# Nanobody mutations against a Roseburia DUF3237 protein

The target was a DUF3237 domain-containing protein from Roseburia, possibly a single domain of it.

Target sequence: MEVLKLYIHVNGCEKVESECATVQMISFDGRCDGDYFRGEILPGGVDTQIYYKDQPSKLSARYLVQGIDHTGRGCRIFIENNGIMYDGETITRPVIYTDSIALKWMETASMHGTLTVVEGQPVITIYTDKNKNSGKGGKGSAT

Starting nanobody, numbered sequentially along the chain: EVQLVESGGGVVQPGGSLRLSCVASRIDYDLPYMAWYRQTPGNQRDWLATILFNGGTFYADSVKGRFTVSRDNAKNTVYLQMNSLRPEDTALYYCRDEIREYWGQGTLVTVSS

In silico complex, binder last:
């Protein structure tokens, strides 16, 4: 189930190359929409990508969004989207913290993220996993 | 100042193929997020394809299955392979650095009998 959609505006890239790896730090801003939350990506979001020569490459994007949850209350959401890049594919697992009472369930929910490009704009979509085998709460609705 | 240089445009019959190239004017210029766009007279530029540094690719529905974007990091070059060309593919084709928002000058593709 889709819970967050992030429309990304990349605004910088710094790189270092070592013998072992290439590291890129990609800065961005943007906006977040969805049924649960609507808001803006605050300044300071960075996607750190590490491309190894002999193993799958990894990324970690850390950012804050600020906006309004689906109950109409202002809040912030921290997202650390961690993943592995292999053979042109990217698989991510977000870590989420928030001051929203209504969205607190996102802190413990099993989730994954995907990347696509729509009209030239990168779009990150975060989903709850459908798997119930973990023994955690249900579909991620908190009531 | 950096400029992106497209090449490989030309005249081709319907069903034909072309390969476009995009290279930066400076050797120390990397190509982290690159995209291809096209424009017909009187219209906005339409996004066609994007390639990421890791080789991940994304396509507009209008060209999916016919166009392939690729990159050669050793040559600092991005390519657009265009197959099964149609008259509606006639346009000026641009590459773009999506981080720095630089455009190339464009290369003309004409698909006609």
């Amino acid at each position: 189930m889709e819970v967050l959609k992030l429309y990304i505006h990349v605004n910088g890239c710094e790189k270092v190359e070592s013998e072992c790896a290439t590291v890129q730090m990609i800065s961005f801003d943007g906006r977040c929409d969805g049924d649960y939350f609507r808001g803006e990506i605050l300044p300071g979001g960075v996607d750190t990508q590490i491309y190894y020569k002999d193993q799958p490459s990894k990324l970690s994007a850390r950012y804050l969004v600020q906006g309004i949850d689906h109950t109409g209350r202002g809040c912030r959401i921290f997202i650390e989207n961690n993943g592995i890049m292999y053979d042109g594919e990217t698989i991510t697992r977000p870590v989420i913290y928030t001051d929203s009472i209504a969205l607190k369930w996102m802190e413990t929910a099993s989730m994954h993220g995907t990347l696509t490009v729509v009209e030239g704009q990168p779009v990150i979509t975060i989903y709850t996993d459908k798997n119930k085998n973990s023994g955690k709460g249900g579909k991620g609705s908190a009531t | 100042e950096v400029q992106l240089v497209e090449s490989g445009g030309g005249v081709v019959q319907p069903g034909g193929s072309l390969r476009l190239s995009c290279v930066a004017s400076r050797i120390d210029y990397d190509l982290p997020y690159m995209a291809w766009y096209r424009q017909t007279p009187g219209n906005q530029r339409d996004w066609l394809a994007t390639i990421l540094f890791n080789g991940g690719t994304f396509y507009a529905d209008s060209v999916k299955g016919r166009f392939t974007v690729s990159r050669d990091n050793a040559k600092n070059t991005v390519y657009l392979q265009m197959n099964s060309l149609r008259p509606e593919d006639t346009a000026l084709y641009y590459c773009r650095d999506e981080i720095r928002e630089y455009w190339g000058q464009g290369t003309l593709v004409t698909v006609s009998s």

All structures and binding changes described here were predicted by computation, and none was observed experimentally.

## CDR3 and CDR1 along the target's N-terminal segment

Ile99Leu changed a residue in the binder's CDR3 that lay against the target's Val10, Gly12 and Cys13. Once it was introduced, the predicted interaction strengthened, and this mutant became the template. Leu99 kept Gly12 and Cys13 but released Val10. The binder's Phe53 left Tyr51 for Val10 and Cys13, and its Leu52 reached Leu115. Moving the side-chain branch outward may have made room for the phenylalanine.

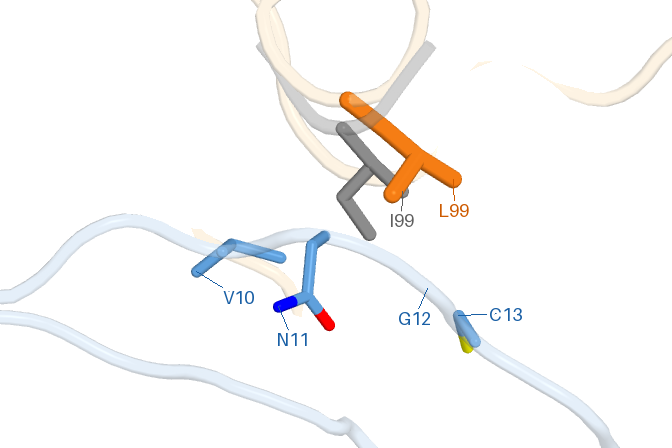
Ile99Leu beside Val10, Gly12 and Cys13, with the old side chain gray, the new one orange and target residues blue. Throughout, dashed lines are the polar contacts of just the one model drawn; the text goes by what most predictions agree on, which may be fewer bonds.

Asp30Glu lengthened a CDR1 side chain that formed a salt bridge with the target's Lys15. With it applied, predicted binding was reduced. The bridge survived, but Glu30 came close to the target's Glu17, and CDR2 lost hydrogen bonds to Tyr51 and Thr90. The extra reach probably brought charge repulsion.

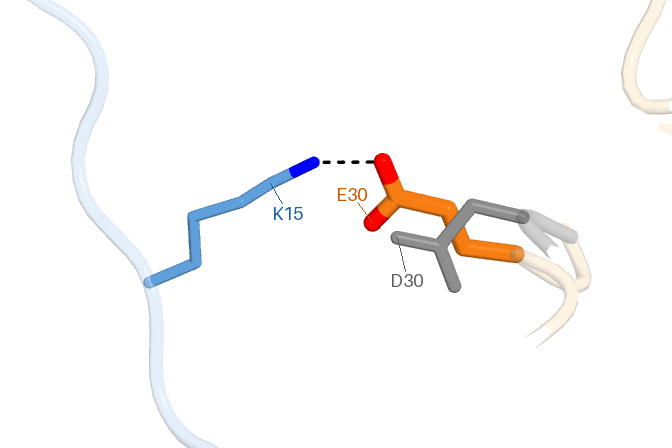
Asp30Glu and the target's Lys15.

Leu99Met replaced the CDR3 leucine resting on the target's Gly12 and Cys13. For this mutant, binding was expected to be far weaker than the template's. The complex could not be modelled reliably, which suggested that a flexible, unbranched chain was a poor substitute.

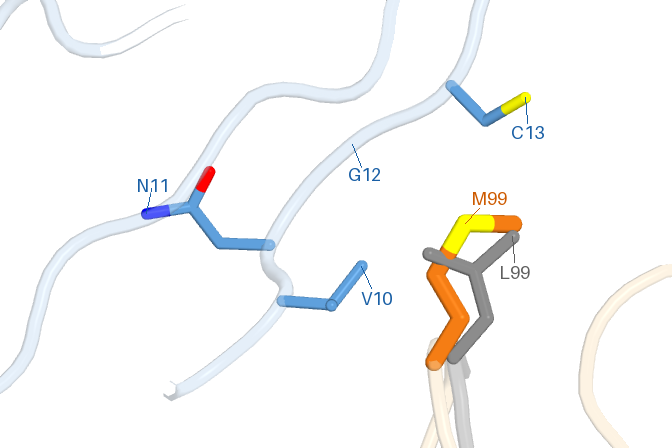
Leu99Met near the target's Val10 to Cys13.

Tyr33Phe removed the hydroxyl from a CDR1 ring that touched the target's Val10. Once it was gone, the predicted interaction weakened sharply, and no dependable binding arrangement emerged. The hydroxyl may have mattered, although the tyrosine's contacts did not show why.

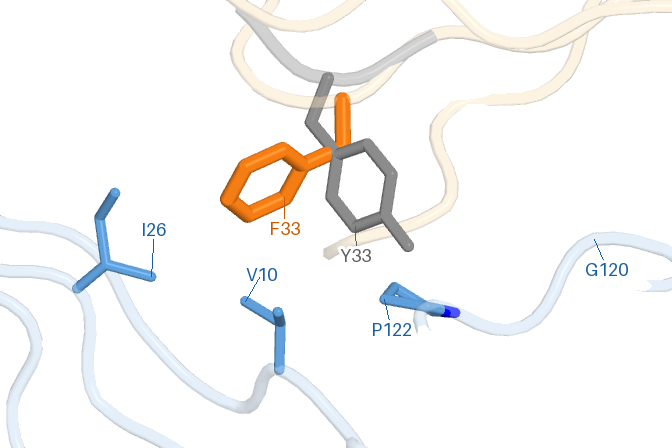
Tyr33Phe, laid onto the template's pose, with the target's Val10, Ile26, Gly120 and Pro122.

## CDR2 and CDR1 around Tyr51 and Gln24

Asn54Asp put a charge on a CDR2 residue that contacted the target's Tyr51 and Met85 and hydrogen-bonded to Thr90 and, through backbone, to Tyr51. With this mutation, predicted binding was greatly reduced, and the binder's placement became uncertain. A carboxylate cannot donate hydrogen bonds as an amide does, and may have been costly to shield from water here.

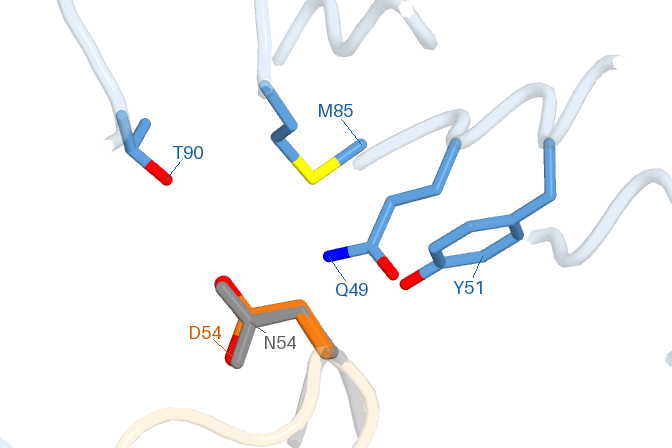
Asn54Asp among the target's Gln49, Tyr51, Met85 and Thr90.

Pro32Asn altered a CDR1 residue that only grazed the target's Gln24. For this mutant, binding was expected to be stronger than the template's, and it was carried forward. Asn32 hydrogen-bonded to Gln24, which proline's side chain cannot do. That bond, or greater freedom in the loop, could have explained the gain.

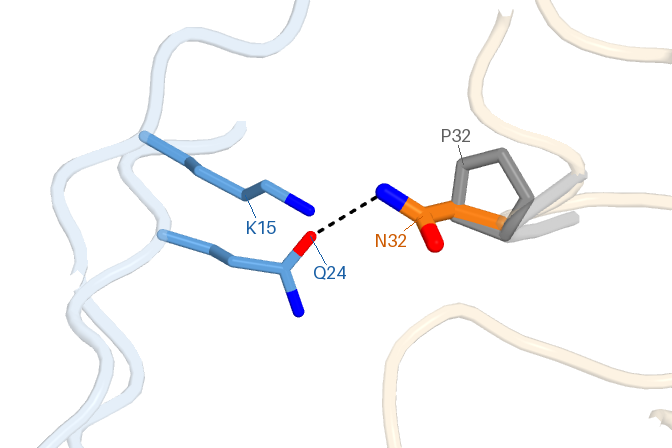
Pro32Asn with the target's Lys15 and Gln24.

## The Leu115 to Pro122 stretch and nearby binder loops

Phe58Leu shrank a CDR2 side chain lying across the target's Leu115, Thr116 and Val117. Once it was introduced, the modelled interaction weakened greatly, with no trustworthy structure for the complex. A broad, flat ring probably covered this strand in a way leucine could not.

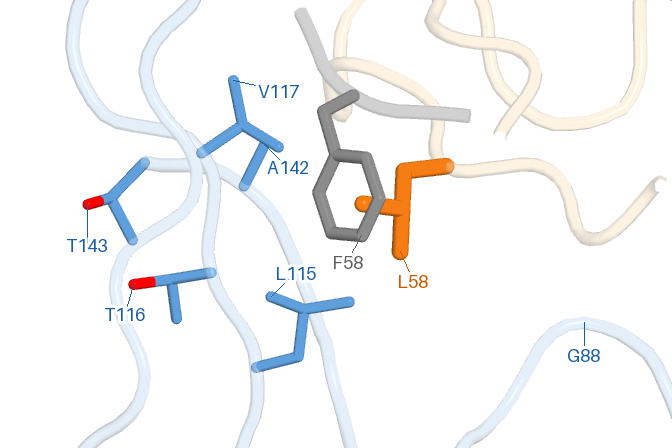
Phe58Leu by the target's Leu115, Thr116 and Val117.

Gly56Ala added a methyl group at a CDR2 position with no consistent target contact. With it applied, predicted binding dropped steeply, and the binder found no clear position. Contacts did not explain this, but the turn may have needed a backbone shape that glycine adopts most easily.

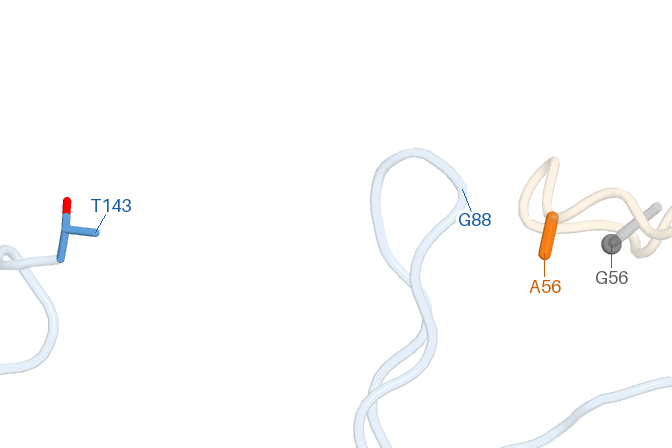
Gly56Ala with the target's Gly88 and Thr143.

Tyr33Met exchanged the CDR1 ring on the target's Val10 for a flexible chain. For this mutant, expected binding was far below the template's, and the complex was again poorly defined. As with phenylalanine, hydrophobic character alone seemed insufficient.

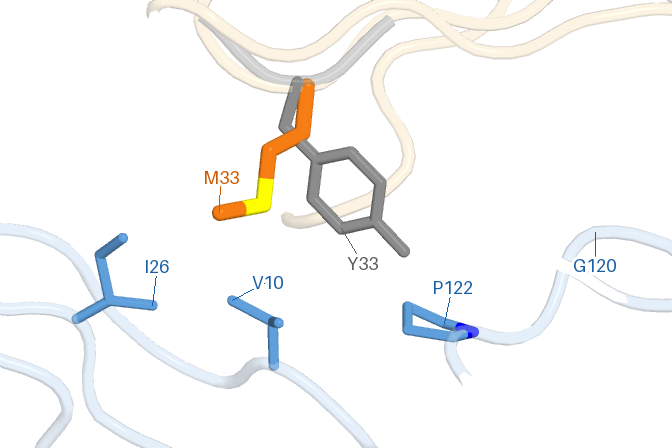
Tyr33Met, laid onto the template's pose, near the target's Val10, Ile26 and Pro122.

Glu98Thr shortened and neutralized a CDR3 residue that just brushed the target's Gly120. Once it was made, the predicted interaction became much weaker, and no reliable arrangement was found. So slight a contact could not account for the loss; the glutamate may have supported the loop's shape.

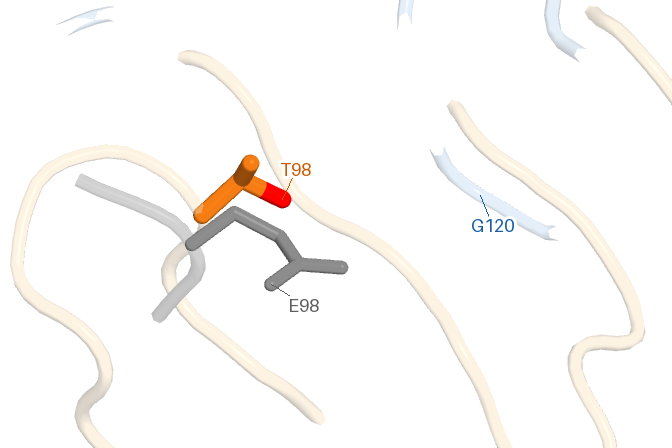
Glu98Thr and the target's Gly120.

## The hydrophobic side chains of CDR2

Phe53Gly removed the CDR2 ring that sat against the target's Val10, Cys13 and Ile26. With this mutation, predicted binding was greatly reduced. Gly53 made only a glancing contact with Tyr51, the binder's Tyr33 lost Val10, and its Asn54 formed new hydrogen bonds to the target's Gly88 and Glu89. The ring had probably anchored the loop on the hydrophobic patch.

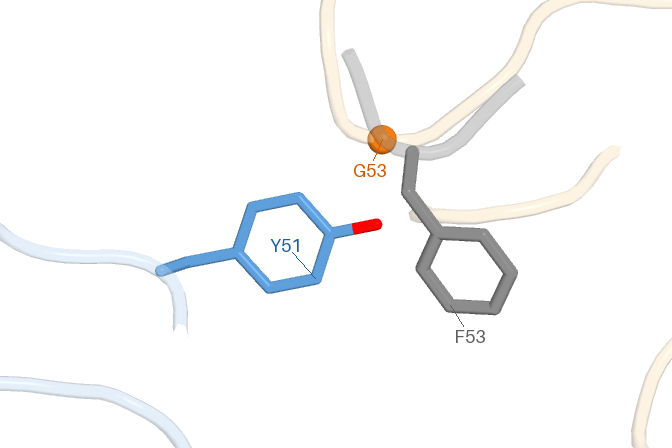
Phe53Gly and the target's Tyr51, with the old binder laid onto the new pose.

Leu52Phe enlarged a CDR2 side chain touching the target's Leu115 and Val117. For this mutant, binding was expected to exceed the template's, and it became the new template. Phe52 kept both contacts and also reached Pro122. The wider nonpolar coverage apparently outweighed the loss of the Asn32–Gln24 and Asn54–Tyr51 hydrogen bonds and of the binder's Thr50 contact with Val117.

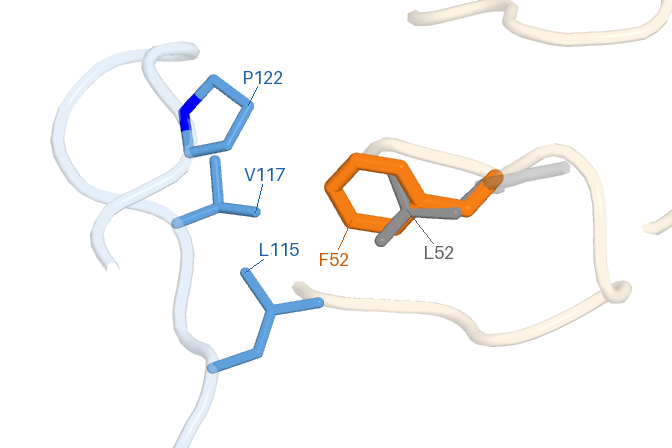
Leu52Phe against the target's Leu115, Val117 and Pro122.

## The surface from His9 across to Met85

Asn54Glu placed a longer, acidic side chain where the CDR2 asparagine met the target's Tyr51 and Met85. Once it was introduced, the predicted interaction weakened. Glu54 retained Tyr51 but lost Met85. As with aspartate, charge seemed ill suited to this site.

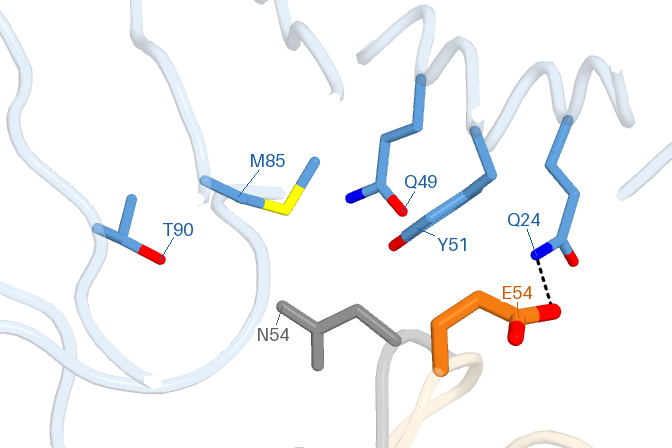
Asn54Glu near the target's Gln49, Tyr51, Met85 and Thr90.

Leu99Phe enlarged the CDR3 leucine, which in this template contacted the target's Asn11 and Gly12. With it applied, modelled binding was much reduced. Phe99 occupied Val10 and Cys13, while the binder's Phe53 lost those two and Ile26 and moved to Tyr51. The two rings probably competed for one patch.

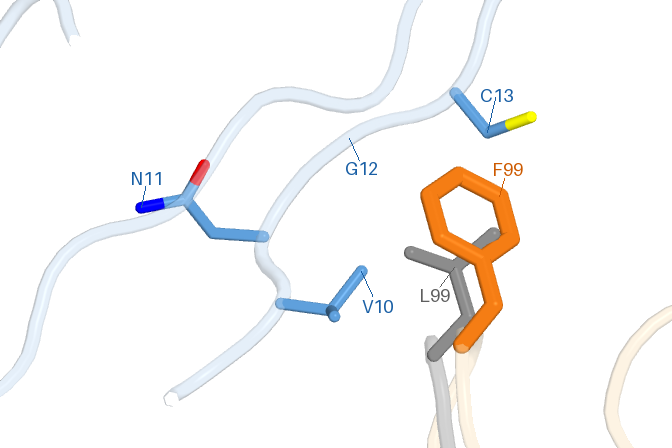
Leu99Phe along the target's Val10, Asn11, Gly12 and Cys13.

Phe53Leu put a smaller hydrophobic residue in place of the CDR2 ring spanning the target's Val10, Cys13, Gln24 and Ile26. For this mutant, binding was expected to be weaker than the template's. Leu53 contacted Tyr51 instead, and the binder's Tyr33, Phe52 and Leu99 each lost a contact. Leucine was less damaging than glycine had been, but seemingly could not fill the ring's place.

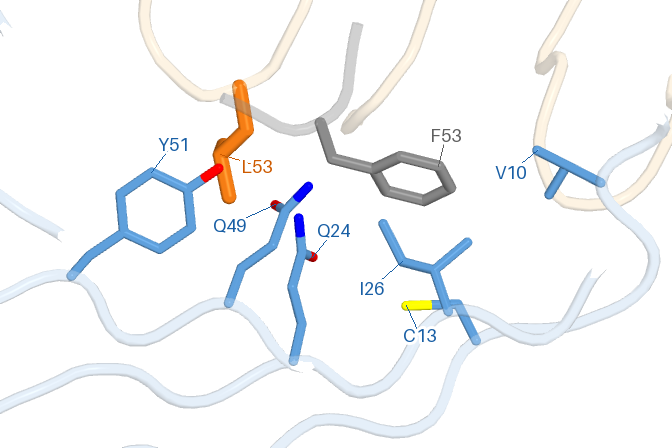
Phe53Leu with the target's Val10, Cys13, Gln24, Ile26 and Tyr51.

Asn54Arg brought a long, positive side chain to the CDR2 position beside the target's Tyr51 and Met85. Once it was in place, the predicted interaction weakened greatly. Arg54 kept Tyr51 and hydrogen-bonded to the target's Ser57, but lost Met85. The binder's Phe52 also lost Pro122, and its Phe53 lost Val10 and Cys13. Neither charge appeared to suit this position, and arginine's bulk may have displaced the loop.

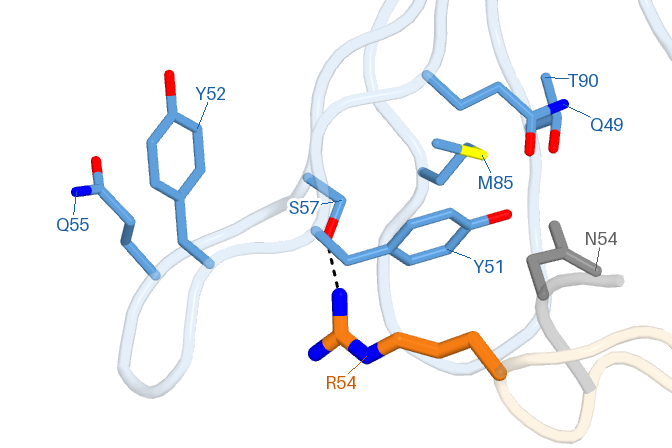
Asn54Arg among the target's Tyr51, Ser57, Met85 and Thr90.

Tyr33Leu substituted a branched aliphatic residue for the CDR1 tyrosine on the target's Val10. With it applied, predicted binding fell sharply, leaving no credible model of the complex. Phenylalanine, methionine and leucine all lack the hydroxyl, so that group, perhaps together with the ring, was likely needed.

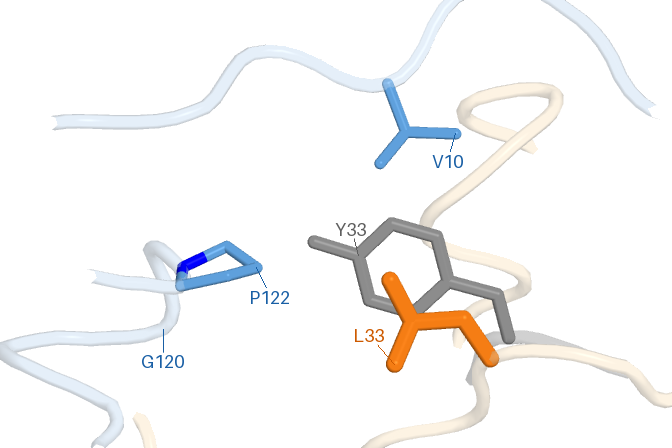
Tyr33Leu near the target's Val10, Gly120 and Pro122.

Glu101Leu replaced a CDR3 glutamate that hydrogen-bonded to the target's His9. For this mutant, binding was expected to be far weaker than the template's. Leu101 could not form that bond and only skimmed Val10 and Asn11. The binder's Tyr33 and Phe53 lost Val10, and its Phe52 lost Pro122. The polar link had probably helped keep the interface aligned.

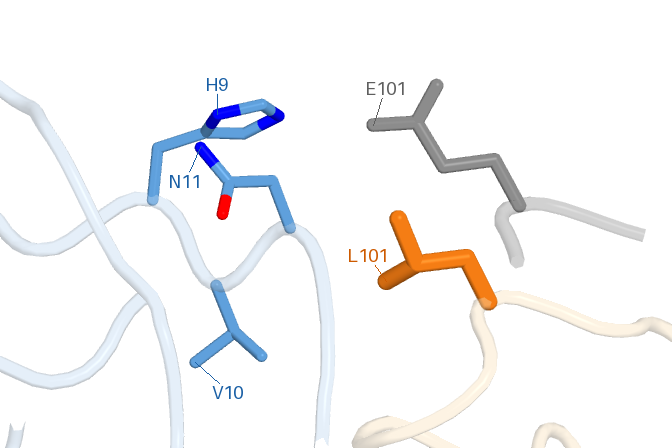
Glu101Leu beside the target's His9, Val10 and Asn11.

## The resulting design and the target's preferences

The best design combined Pro32Asn, Leu52Phe and Ile99Leu. It was predicted to bind far better than the starting nanobody, although its interface was modelled with only moderate confidence.

Final sequence: EVQLVESGGGVVQPGGSLRLSCVASRIDYDLNYMAWYRQTPGNQRDWLATIFFNGGTFYADSVKGRFTVSRDNAKNTVYLQMNSLRPEDTALYYCRDELREYWGQGTLVTVSS

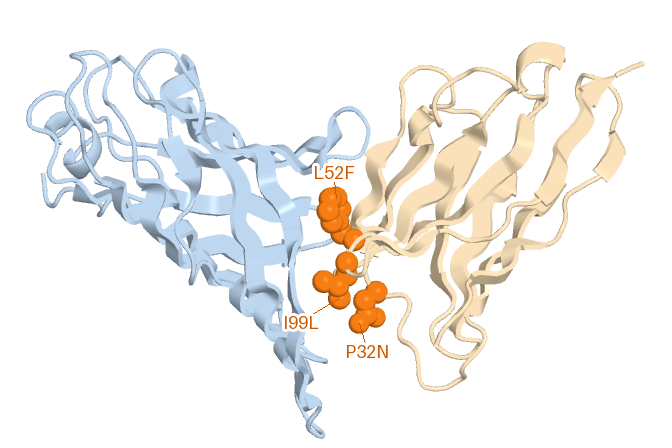
The final complex, with the target pale blue, the binder pale orange and side chains that differ from the start as orange spheres.

The predictions favored aromatic coverage of two target surfaces. On one, the binder's Phe53 covered Val10, Cys13, Gln24 and Ile26, with Tyr33 also on Val10 and Leu99 alongside on Asn11 and Gly12. On the other, its Phe52 and Phe58 covered the Leu115 to Val117 strand, with Phe52 reaching Pro122. The framework's Trp47 touched Val117, Glu119 and Gly120 but was never varied.

Around these, the predictions favored a short acid at binder position 30 for Lys15, glutamate at 101 for His9, and neutral asparagine at 54 beside Tyr51 and Met85. Asparagine was preferred to proline at 32, although its hydrogen bond was absent from the final model.

They argued against shrinking the rings at 53 and 58, replacing Tyr33 even with phenylalanine, putting either charge at 54, and using methionine or phenylalanine at 99. They also favored keeping Gly56 and Glu98, despite how little either touched the target.